# Editing an antibody Fv against a Nakamurella transcriptional regulator

The target was a winged helix-turn-helix transcriptional regulator from Nakamurella.

Target sequence, possibly a single domain: MRGPMLAKIGRALTRDSGLSLPDYEVLVALSESDEGVVHVQDLLRSTDWEASRMSHHLSRMQTRGLVLRRPCPSDGRSSEVVLTRAGRTAIEQAAPRHVRAVRAEFIDLLSDEQLRVLGEIDQVIVEHLGDAAQLSGDCGTAEPGPDAR

Starting Fv, numbered sequentially along the heavy (H:) and light (L:) chains: VH: DVQLQESGPSLVKPSQTLSLTCSVTGDSITIGLWSWIRKFPGNRLEYMGFVYFTGTTSYNPSLKSRISITRDTSKNQYYLDLNSVTTEDTATYYCANGNDQYWGQGTLVTVSA VL: DIVLTQSPATLSVTPGNSVSLSCRASQSVSYRLHWYQQKSHESPRLLIKYGNVLQSGIPSRFSGSGSGTDFTLSINSVETEDFGMYFCQQDYNLRVTFGGGTKLEIK

Folding the sequences together gives this model.
Amino acid sequence: MRGPMLAKIGRALTRDSGLSLPDYEVLVALSESDEGVVHVQDLLRSTDWEASRMSHHLSRMQTRGLVLRRPCPSDGRSSEVVLTRAGRTAIEQAAPRHVRAVRAEFIDLLSDEQLRVLGEIDQVIVEHLGDAAQLSGDCGTAEPGPDAR
Amino acid sequence: DVQLQESGPSLVKPSQTLSLTCSVTGDSITIGLWSWIRKFPGNRLEYMGFVYFTGTTSYNPSLKSRISITRDTSKNQYYLDLNSVTTEDTATYYCANGNDQYWGQGTLVTVSA
Amino acid sequence: DIVLTQSPATLSVTPGNSVSLSCRASQSVSYRLHWYQQKSHESPRLLIKYGNVLQSGIPSRFSGSGSGTDFTLSINSVETEDFGMYFCQQDYNLRVTFGGGTKLEIK
């Protein structure tokens, strides 16, 4: 069930905006920062991606002009990811259509009661995952991105 | 190797519409931002606006009632129309892309009776 | 509008010496400040994006620093090919603006 729905939503996003779902996820994370810049480590935490996956994907996005990696001013060994003007335009254009597509393929199919129950299920899962992370002793657990340069 | 080339008239009469074409080679205008910028006598630069590859535009508010930026993806071209020009619109006009990384050569447009 | 004030308006330098060009914004533009060079009869050439990112093909004698309201373009050991106009640009918001420029000329 999830694979076909995500594939359909992904095809619509690409058709309408030229973005993949991974592109969109990165751009949303950047756009939620007040400055439009995020340390790679924070981006890894917010997306839950492996560092090598993130590094390769950011390189492809940078080639397309959607993002740019820059040295962190306070730490020359780490890097930040900058949302370019083109990247900002891309997410601003794509977000309303993508929300409508997700709504049409998922949310609008469900009754209010089904949505309420789904929210309760999600909360149980989130609480479980949060408890597991706390038990792991997580301070400083994320590594810096594998390619600061 | 991306190249941009402006074309259009070098002389326009006041009250007419200034119409310019930017022809792009080495890249497709189906991706990214495509801008118009002008340089007045005295070296003052003004950002006029852009068209995003989906057709959405963003214009400098000082020009918003007079400016139109459009595109033709089949020709790999985008266009500037500036209505109701005055002598104050005399400038060198540039097209640019890639978050303003690649610029055309520029074309001088004089607005004169 | 965010006003970018470049100083000095003209800077005379002997080749081999180093210079710094200033761009001050009327309000914070965070890191979103870019530097361009324009020589006579040429289009602008992008040197530095986002305060400190040297662009491909630009000599390493160019560097950028600063954030917020105060930005500097530095040229270490100026060469004769470096003379011309230098402009800063901000894109902190959709109302993109440019500074008035600094002319770098031979002393």

All structures and effects described here were computed, and none was confirmed by experiment.

## H:F50Y + H:Y52I + H:T54S + H:T56L

These CDR-H2 positions faced a target helix (target residues carry no prefix). H:Phe50 touched Thr89, H:Tyr52 spanned Thr89, Ala90 and Gln93, and both binder threonines hydrogen-bonded to Gln93.

Modeling suggested that the mutant lost affinity, so the starting design remained the incumbent, the best so far. H:Tyr50 gained a hydrogen bond to Thr89, but H:Ile52 fell short of Gln93 and both bonds to that glutamine vanished, probably outweighing the gain.

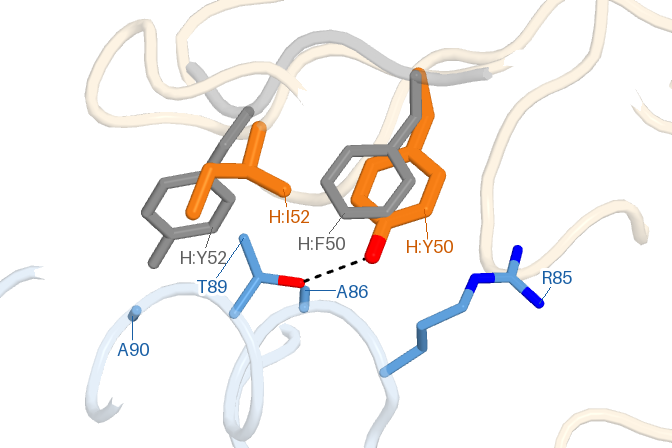
H:Y52I and H:F50Y near Ala86, Thr89 and Ala90, with the old binder overlaid on the new pose, old side chains gray, new ones orange and target residues blue. Only one of the repeated predictions is pictured each time, with dashes for its possible hydrogen bonds; the text goes by what most predictions agree on, which may be fewer bonds.

## H:Y52T

Threonine replaced the ring lying across Thr89, Ala90 and Gln93. Predicted recognition was far poorer than the incumbent's, and the mutant could not be placed reliably on the target. This single edit showed that H:Tyr52 mattered, presumably because a short side chain cannot cover successive helical turns.

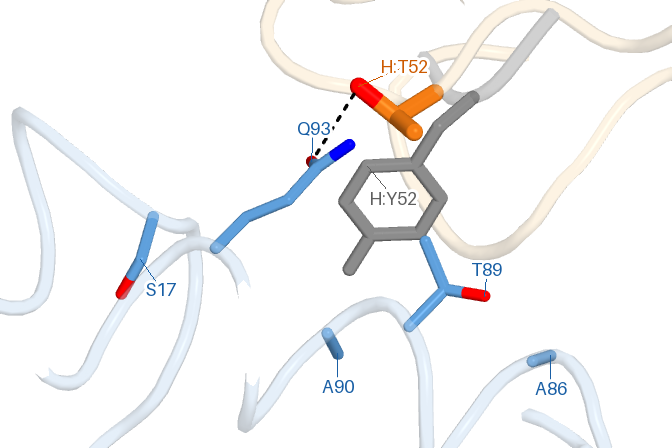
H:Y52T beside Thr89, Ala90 and Gln93.

## H:I29P

H:Ile29, in CDR-H1, had no persistent contact with the target. With proline there, the Fv was predicted to bind more tightly and became the incumbent. The proline made no lasting contact either, although nearby H:Ile31 now touched Leu66. Proline may have favored a useful loop shape, but the contacts offered little explanation.

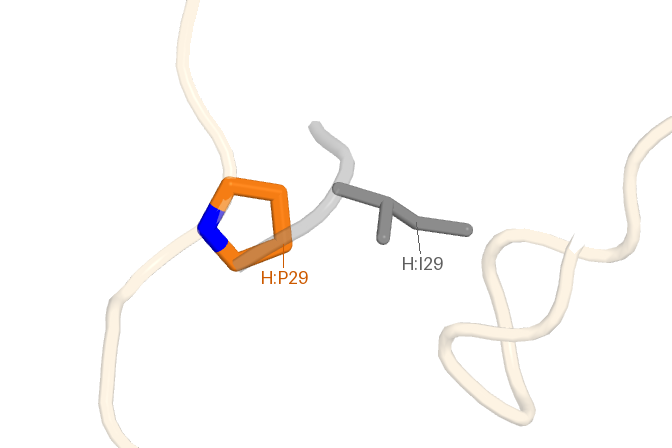
H:I29P, with the old binder overlaid on the new pose and no target residue near enough to draw.

## H:F50L + H:D100E + L:R32Y + L:D91R

H:Asp100 and L:Asp91, one in each CDR3, formed salt bridges with Arg85. H:Phe50 grazed Thr89, and L:Arg32 hydrogen-bonded to the Leu83 backbone.

Modeling indicated a large loss of affinity and gave no dependable pose. Placing an arginine where an aspartate had paired with Arg85 could turn attraction into repulsion, though the four edits were not separated.

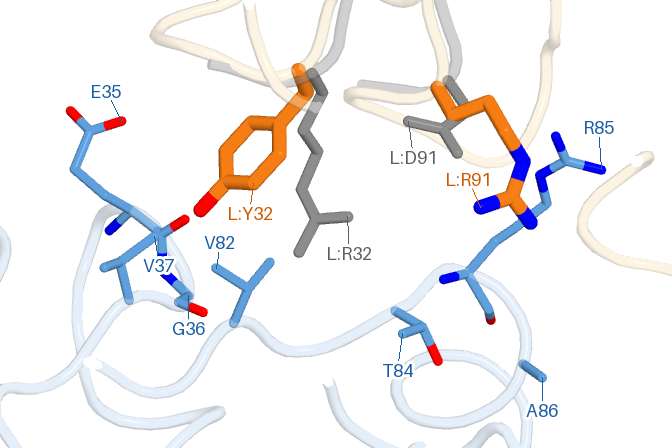
L:R32Y and L:D91R superimposed on the earlier pose, near Gly36, Val82 and Arg85.

## H:F50Y + H:Y52L

H:Phe50 lay at the edge of Thr89, while H:Tyr52 covered Thr89, Ala90 and Gln93. In this mutant, computed recognition fell far below the incumbent's.

H:Tyr50 again hydrogen-bonded to Thr89, but H:Leu52 reached only that residue. Isoleucine, threonine and leucine at H:52 had now all accompanied losses, suggesting that the helix favored a broad aromatic surface.

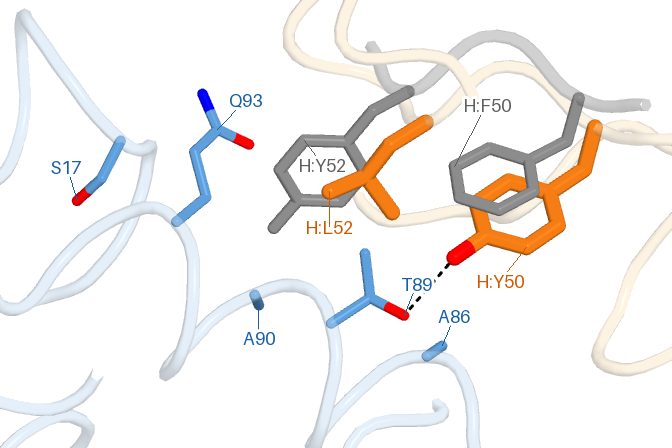
H:Y52L and H:F50Y with Ala86, Thr89, Ala90 and Gln93.

## H:N99Q + L:R32G + L:D91Y + L:Y92Q

H:Asn99 hydrogen-bonded to the backbone of Gly65 and Ala86, and L:Arg32 to that of Leu83. L:Asp91 paired with Arg85, and both it and L:Tyr92 bonded to Arg88 through their backbones.

This Fv was expected to bind far more loosely, and its placement was uncertain. Removing an acidic partner of Arg85 was one plausible cause, and lengthening an amide fitted to the target backbone was another.

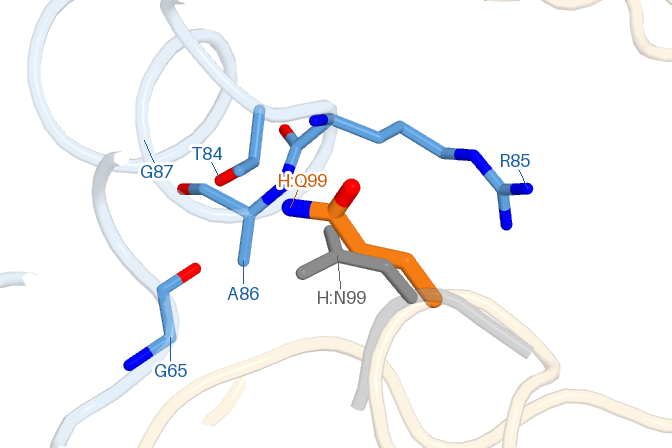
H:N99Q superimposed on the earlier pose, near Gly65, Arg85 and Ala86.

## H:L33Y + L:Y92V

H:Leu33 of CDR-H1 nestled against Arg85, Ala86 and Thr89, and the backbone of L:Tyr92 bonded to Arg88. Modeling suggested a steep drop in affinity, with no trustworthy complex. Tyrosine may have been too bulky for the leucine's niche, although the valine could also have disturbed CDR-L3.

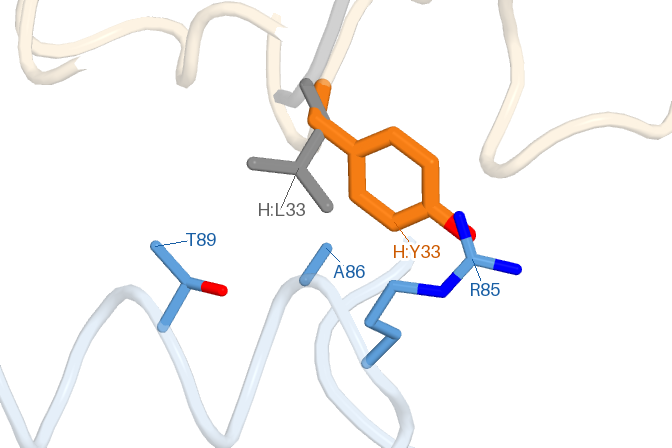
H:L33Y superimposed on the earlier pose, beside Arg85, Ala86 and Thr89.

## H:T30N + H:G98N + L:R32Y + L:N52Y

Neither H:Thr30 nor H:Gly98 consistently touched the target. L:Arg32 of CDR-L1 bonded to the Leu83 backbone but sat near the similarly charged Arg88, and L:Asn52 of CDR-L2 hydrogen-bonded to Arg70.

Predicted recognition improved, and all four edits entered the incumbent. L:Tyr32 bonded to the backbones of Gly36 and Leu83 and rested against them and Val82. L:Tyr52 kept the Arg70 bond, added one to the Pro71 backbone and lay against Arg70 and Pro73. The new heavy-chain residues made almost no contact, so the likeliest explanation was that the tyrosines added packing and hydrogen bonds while relieving a charge repulsion.

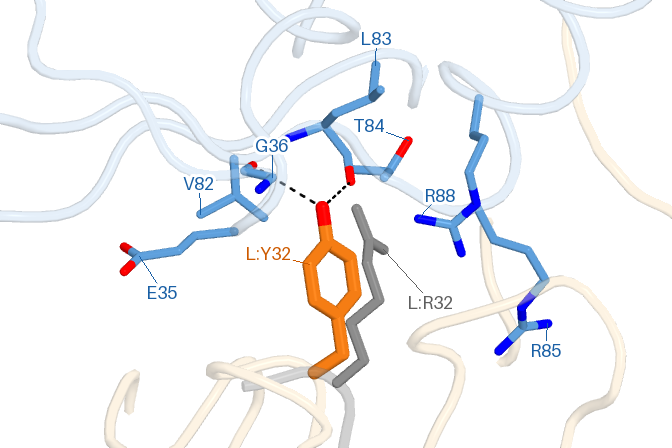
L:R32Y among Gly36, Val82, Leu83 and Arg88.

## L:S30L + L:Y52R

L:Ser30 hydrogen-bonded to the backbone of Glu35, in a target loop, and L:Tyr52 engaged Arg70, Pro71 and Pro73. The mutant was predicted to bind much more loosely than the incumbent.

L:Leu30 still touched Glu35 but lacked the hydrogen bond. L:Arg52 gained a salt bridge with Glu80 while bringing positive charge close to Arg70 and losing the bond to it. The new ion pair apparently could not repay these costs.

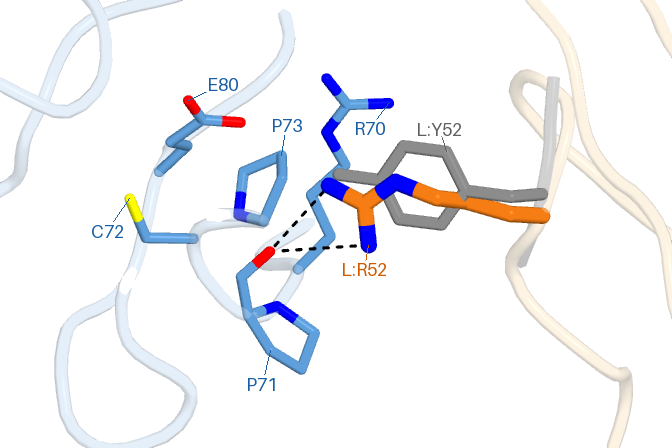
L:Y52R with Arg70, Pro71, Pro73 and Glu80.

## H:L33W + H:F50H

Both original residues rested against Arg85 and Thr89, and H:Leu33 also touched Ala86. Modeling pointed to a large loss of affinity.

H:Trp33 retained only Arg85, and H:His50 had no stable contact. H:Asn99 lost both bonds to the target backbone and H:Tyr47 its bond to Arg85, although CDR-H2 gained others. The large indole may have shifted the helix from its seat.

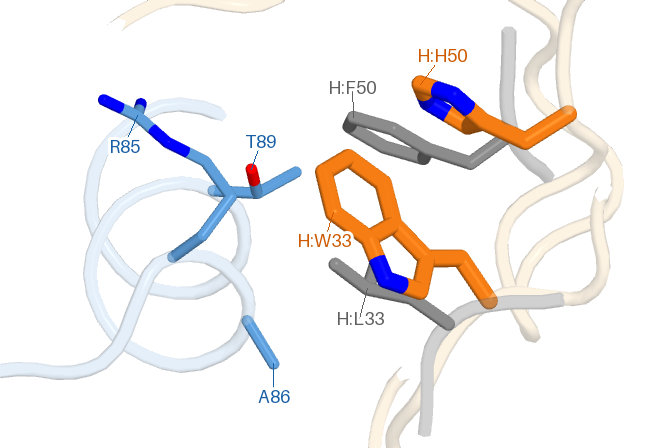
H:L33W and H:F50H facing Arg85, Ala86 and Thr89.

## H:T56W + L:L94H

H:Thr56 touched Gln93, while L:Leu94 of CDR-L3 only brushed Arg85, Arg88, Thr89 and Glu92. Computed recognition improved in this mutant, which became the incumbent.

H:Trp56 covered both Thr89 and Gln93, and L:His94 met Thr89 and hydrogen-bonded to Glu92. This end of the helix seemed to have room for rings and to welcome a polar partner for its glutamate, though either edit might have supplied the gain.

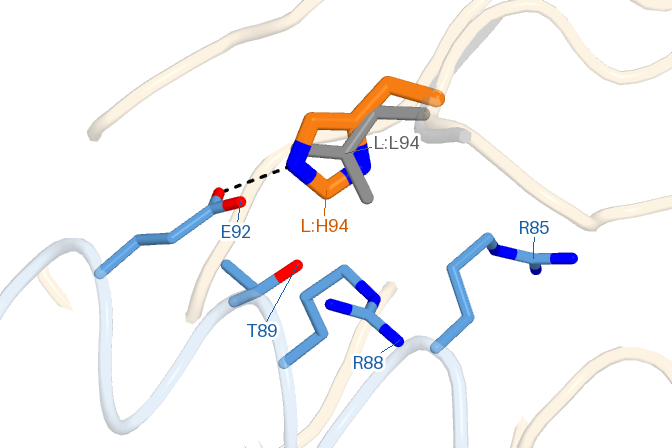
L:L94H near Arg88, Thr89 and Glu92.

## L:Y32R + L:Y52N

These edits restored two starting residues, removing the tyrosines that lay against Gly36, Val82 and Leu83 and against Arg70 and Pro73. Modeling suggested that affinity declined, and the incumbent stood.

L:Arg32 again sat near Arg88, and L:Asn52 scarcely reached the target. The reversion supported a contribution from the tyrosine pair, without showing which mattered more.

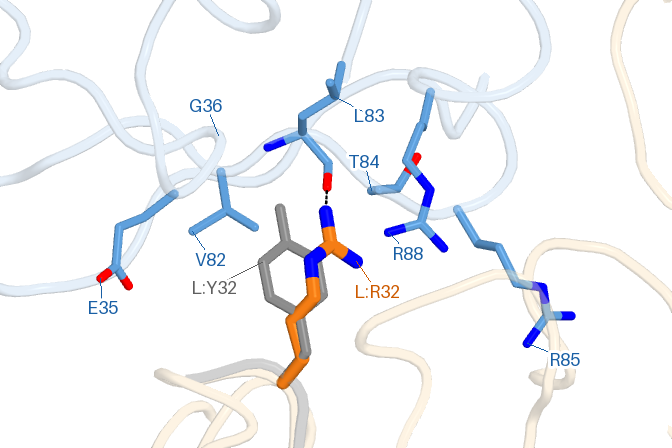
L:Y32R beside Gly36, Leu83 and Arg88.

## H:L33F + H:F50H + L:Y31F + L:D91S

H:Leu33 sat against Arg85, Ala86 and Thr89, and H:Phe50 grazed Thr89. L:Tyr31 touched Arg70, and L:Asp91 paired with Arg85.

Predicted recognition was far poorer, and no reliable pose emerged. Every aromatic tried at H:33 and every replacement of L:Asp91 had accompanied a large loss, making crowding and a missing salt bridge reasonable suspects. Neither position had been edited alone.

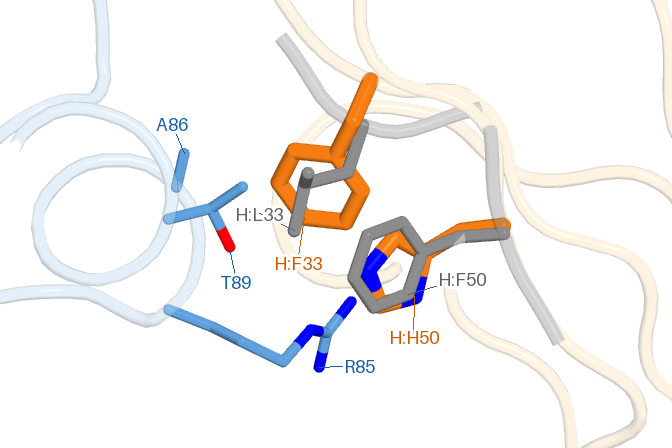
H:L33F and H:F50H superimposed on the earlier pose, near Arg85, Ala86 and Thr89.

## H:I31S + L:Y31A

These edits shortened a side chain in each CDR1. H:Ile31 had touched Gly18, Leu19 and Leu66, and L:Tyr31 had touched Arg70.

The Fv was predicted to bind more tightly and replaced the incumbent. H:Ser31 merely skimmed Arg64, as L:Ala31 did Val37 and Arg70, while H:Phe50 settled against Thr89. With more packing lost than gained, the contacts did not explain the result.

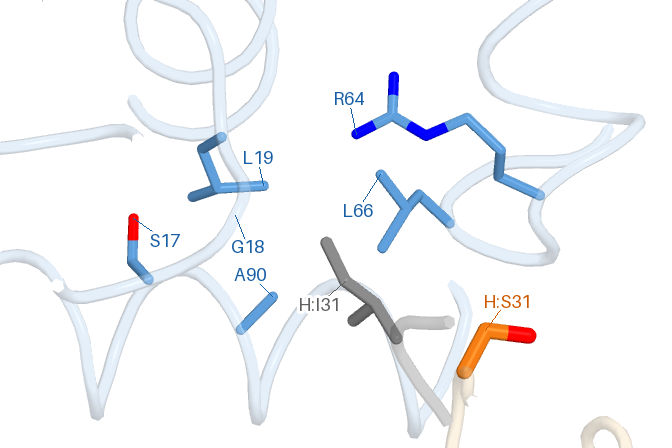
H:I31S near Gly18, Leu19, Arg64 and Leu66.

## H:F50N + L:Y92F

H:Phe50 rested on Thr89, and L:Tyr92 hydrogen-bonded to the Asp34 backbone. Modeling suggested roughly unchanged affinity, so the incumbent was kept.

H:Asn50 only brushed Arg85, and L:Phe92, lacking the hydroxyl, leaned on Glu35 instead. Neither original contact appeared essential, although opposing effects could have canceled.

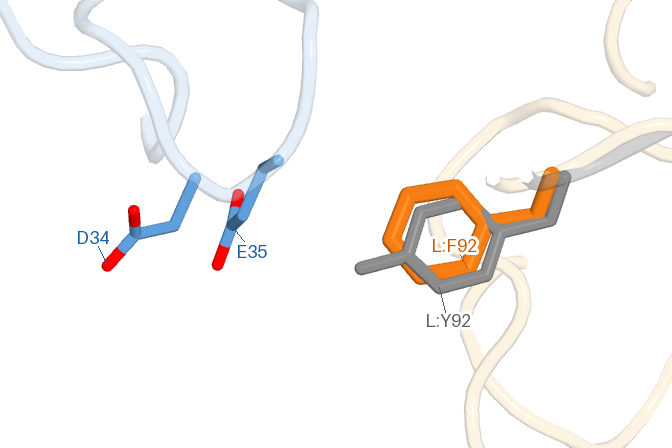
L:Y92F beside Asp34 and Glu35.

## The accumulated edits

The best design carried H:I29P + H:T30N + H:I31S + H:T56W + H:G98N + L:Y31A + L:R32Y + L:N52Y + L:L94H. Its predicted binding was far better than that of the starting Fv, and its interface was modeled with confidence.

Final sequence: VH: DVQLQESGPSLVKPSQTLSLTCSVTGDSPNSGLWSWIRKFPGNRLEYMGFVYFTGWTSYNPSLKSRISITRDTSKNQYYLDLNSVTTEDTATYYCANNNDQYWGQGTLVTVSA VL: DIVLTQSPATLSVTPGNSVSLSCRASQSVSAYLHWYQQKSHESPRLLIKYGYVLQSGIPSRFSGSGSGTDFTLSINSVETEDFGMYFCQQDYNHRVTFGGGTKLEIK

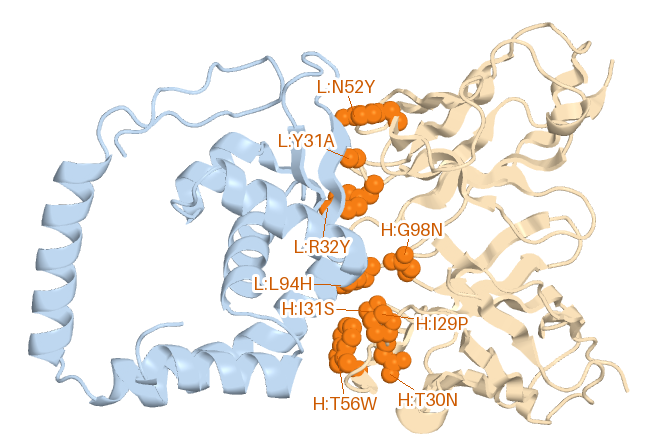
The final complex, with the target pale blue, the binder pale orange and side chains that differ from the start as orange spheres.

The predictions favored a binder that surrounded the helix from Arg85 to Gln93. Around Arg85 and Ala86, this meant acids at H:100 and L:91, leucine at H:33 and a short amide at H:99 to bond with the backbone. Farther along, it meant tyrosine at H:52, the contact best supported by a single edit, together with tryptophan at H:56 and a hydrogen-bonding histidine at L:94.

On the neighboring strands and loop, the predictions favored tyrosines at L:32 and L:52, which combined packing with bonds to the target backbone, and a small hydrogen-bonding residue at L:30. Proline at H:29 and small residues at H:31 and L:31 were preferred for less evident reasons. The changes to avoid, mostly inferred from combined edits, were aromatic bulk at H:33, loss of the H:52 ring or the L:91 acid, and positive charge beside Arg70, Arg85 or Arg88.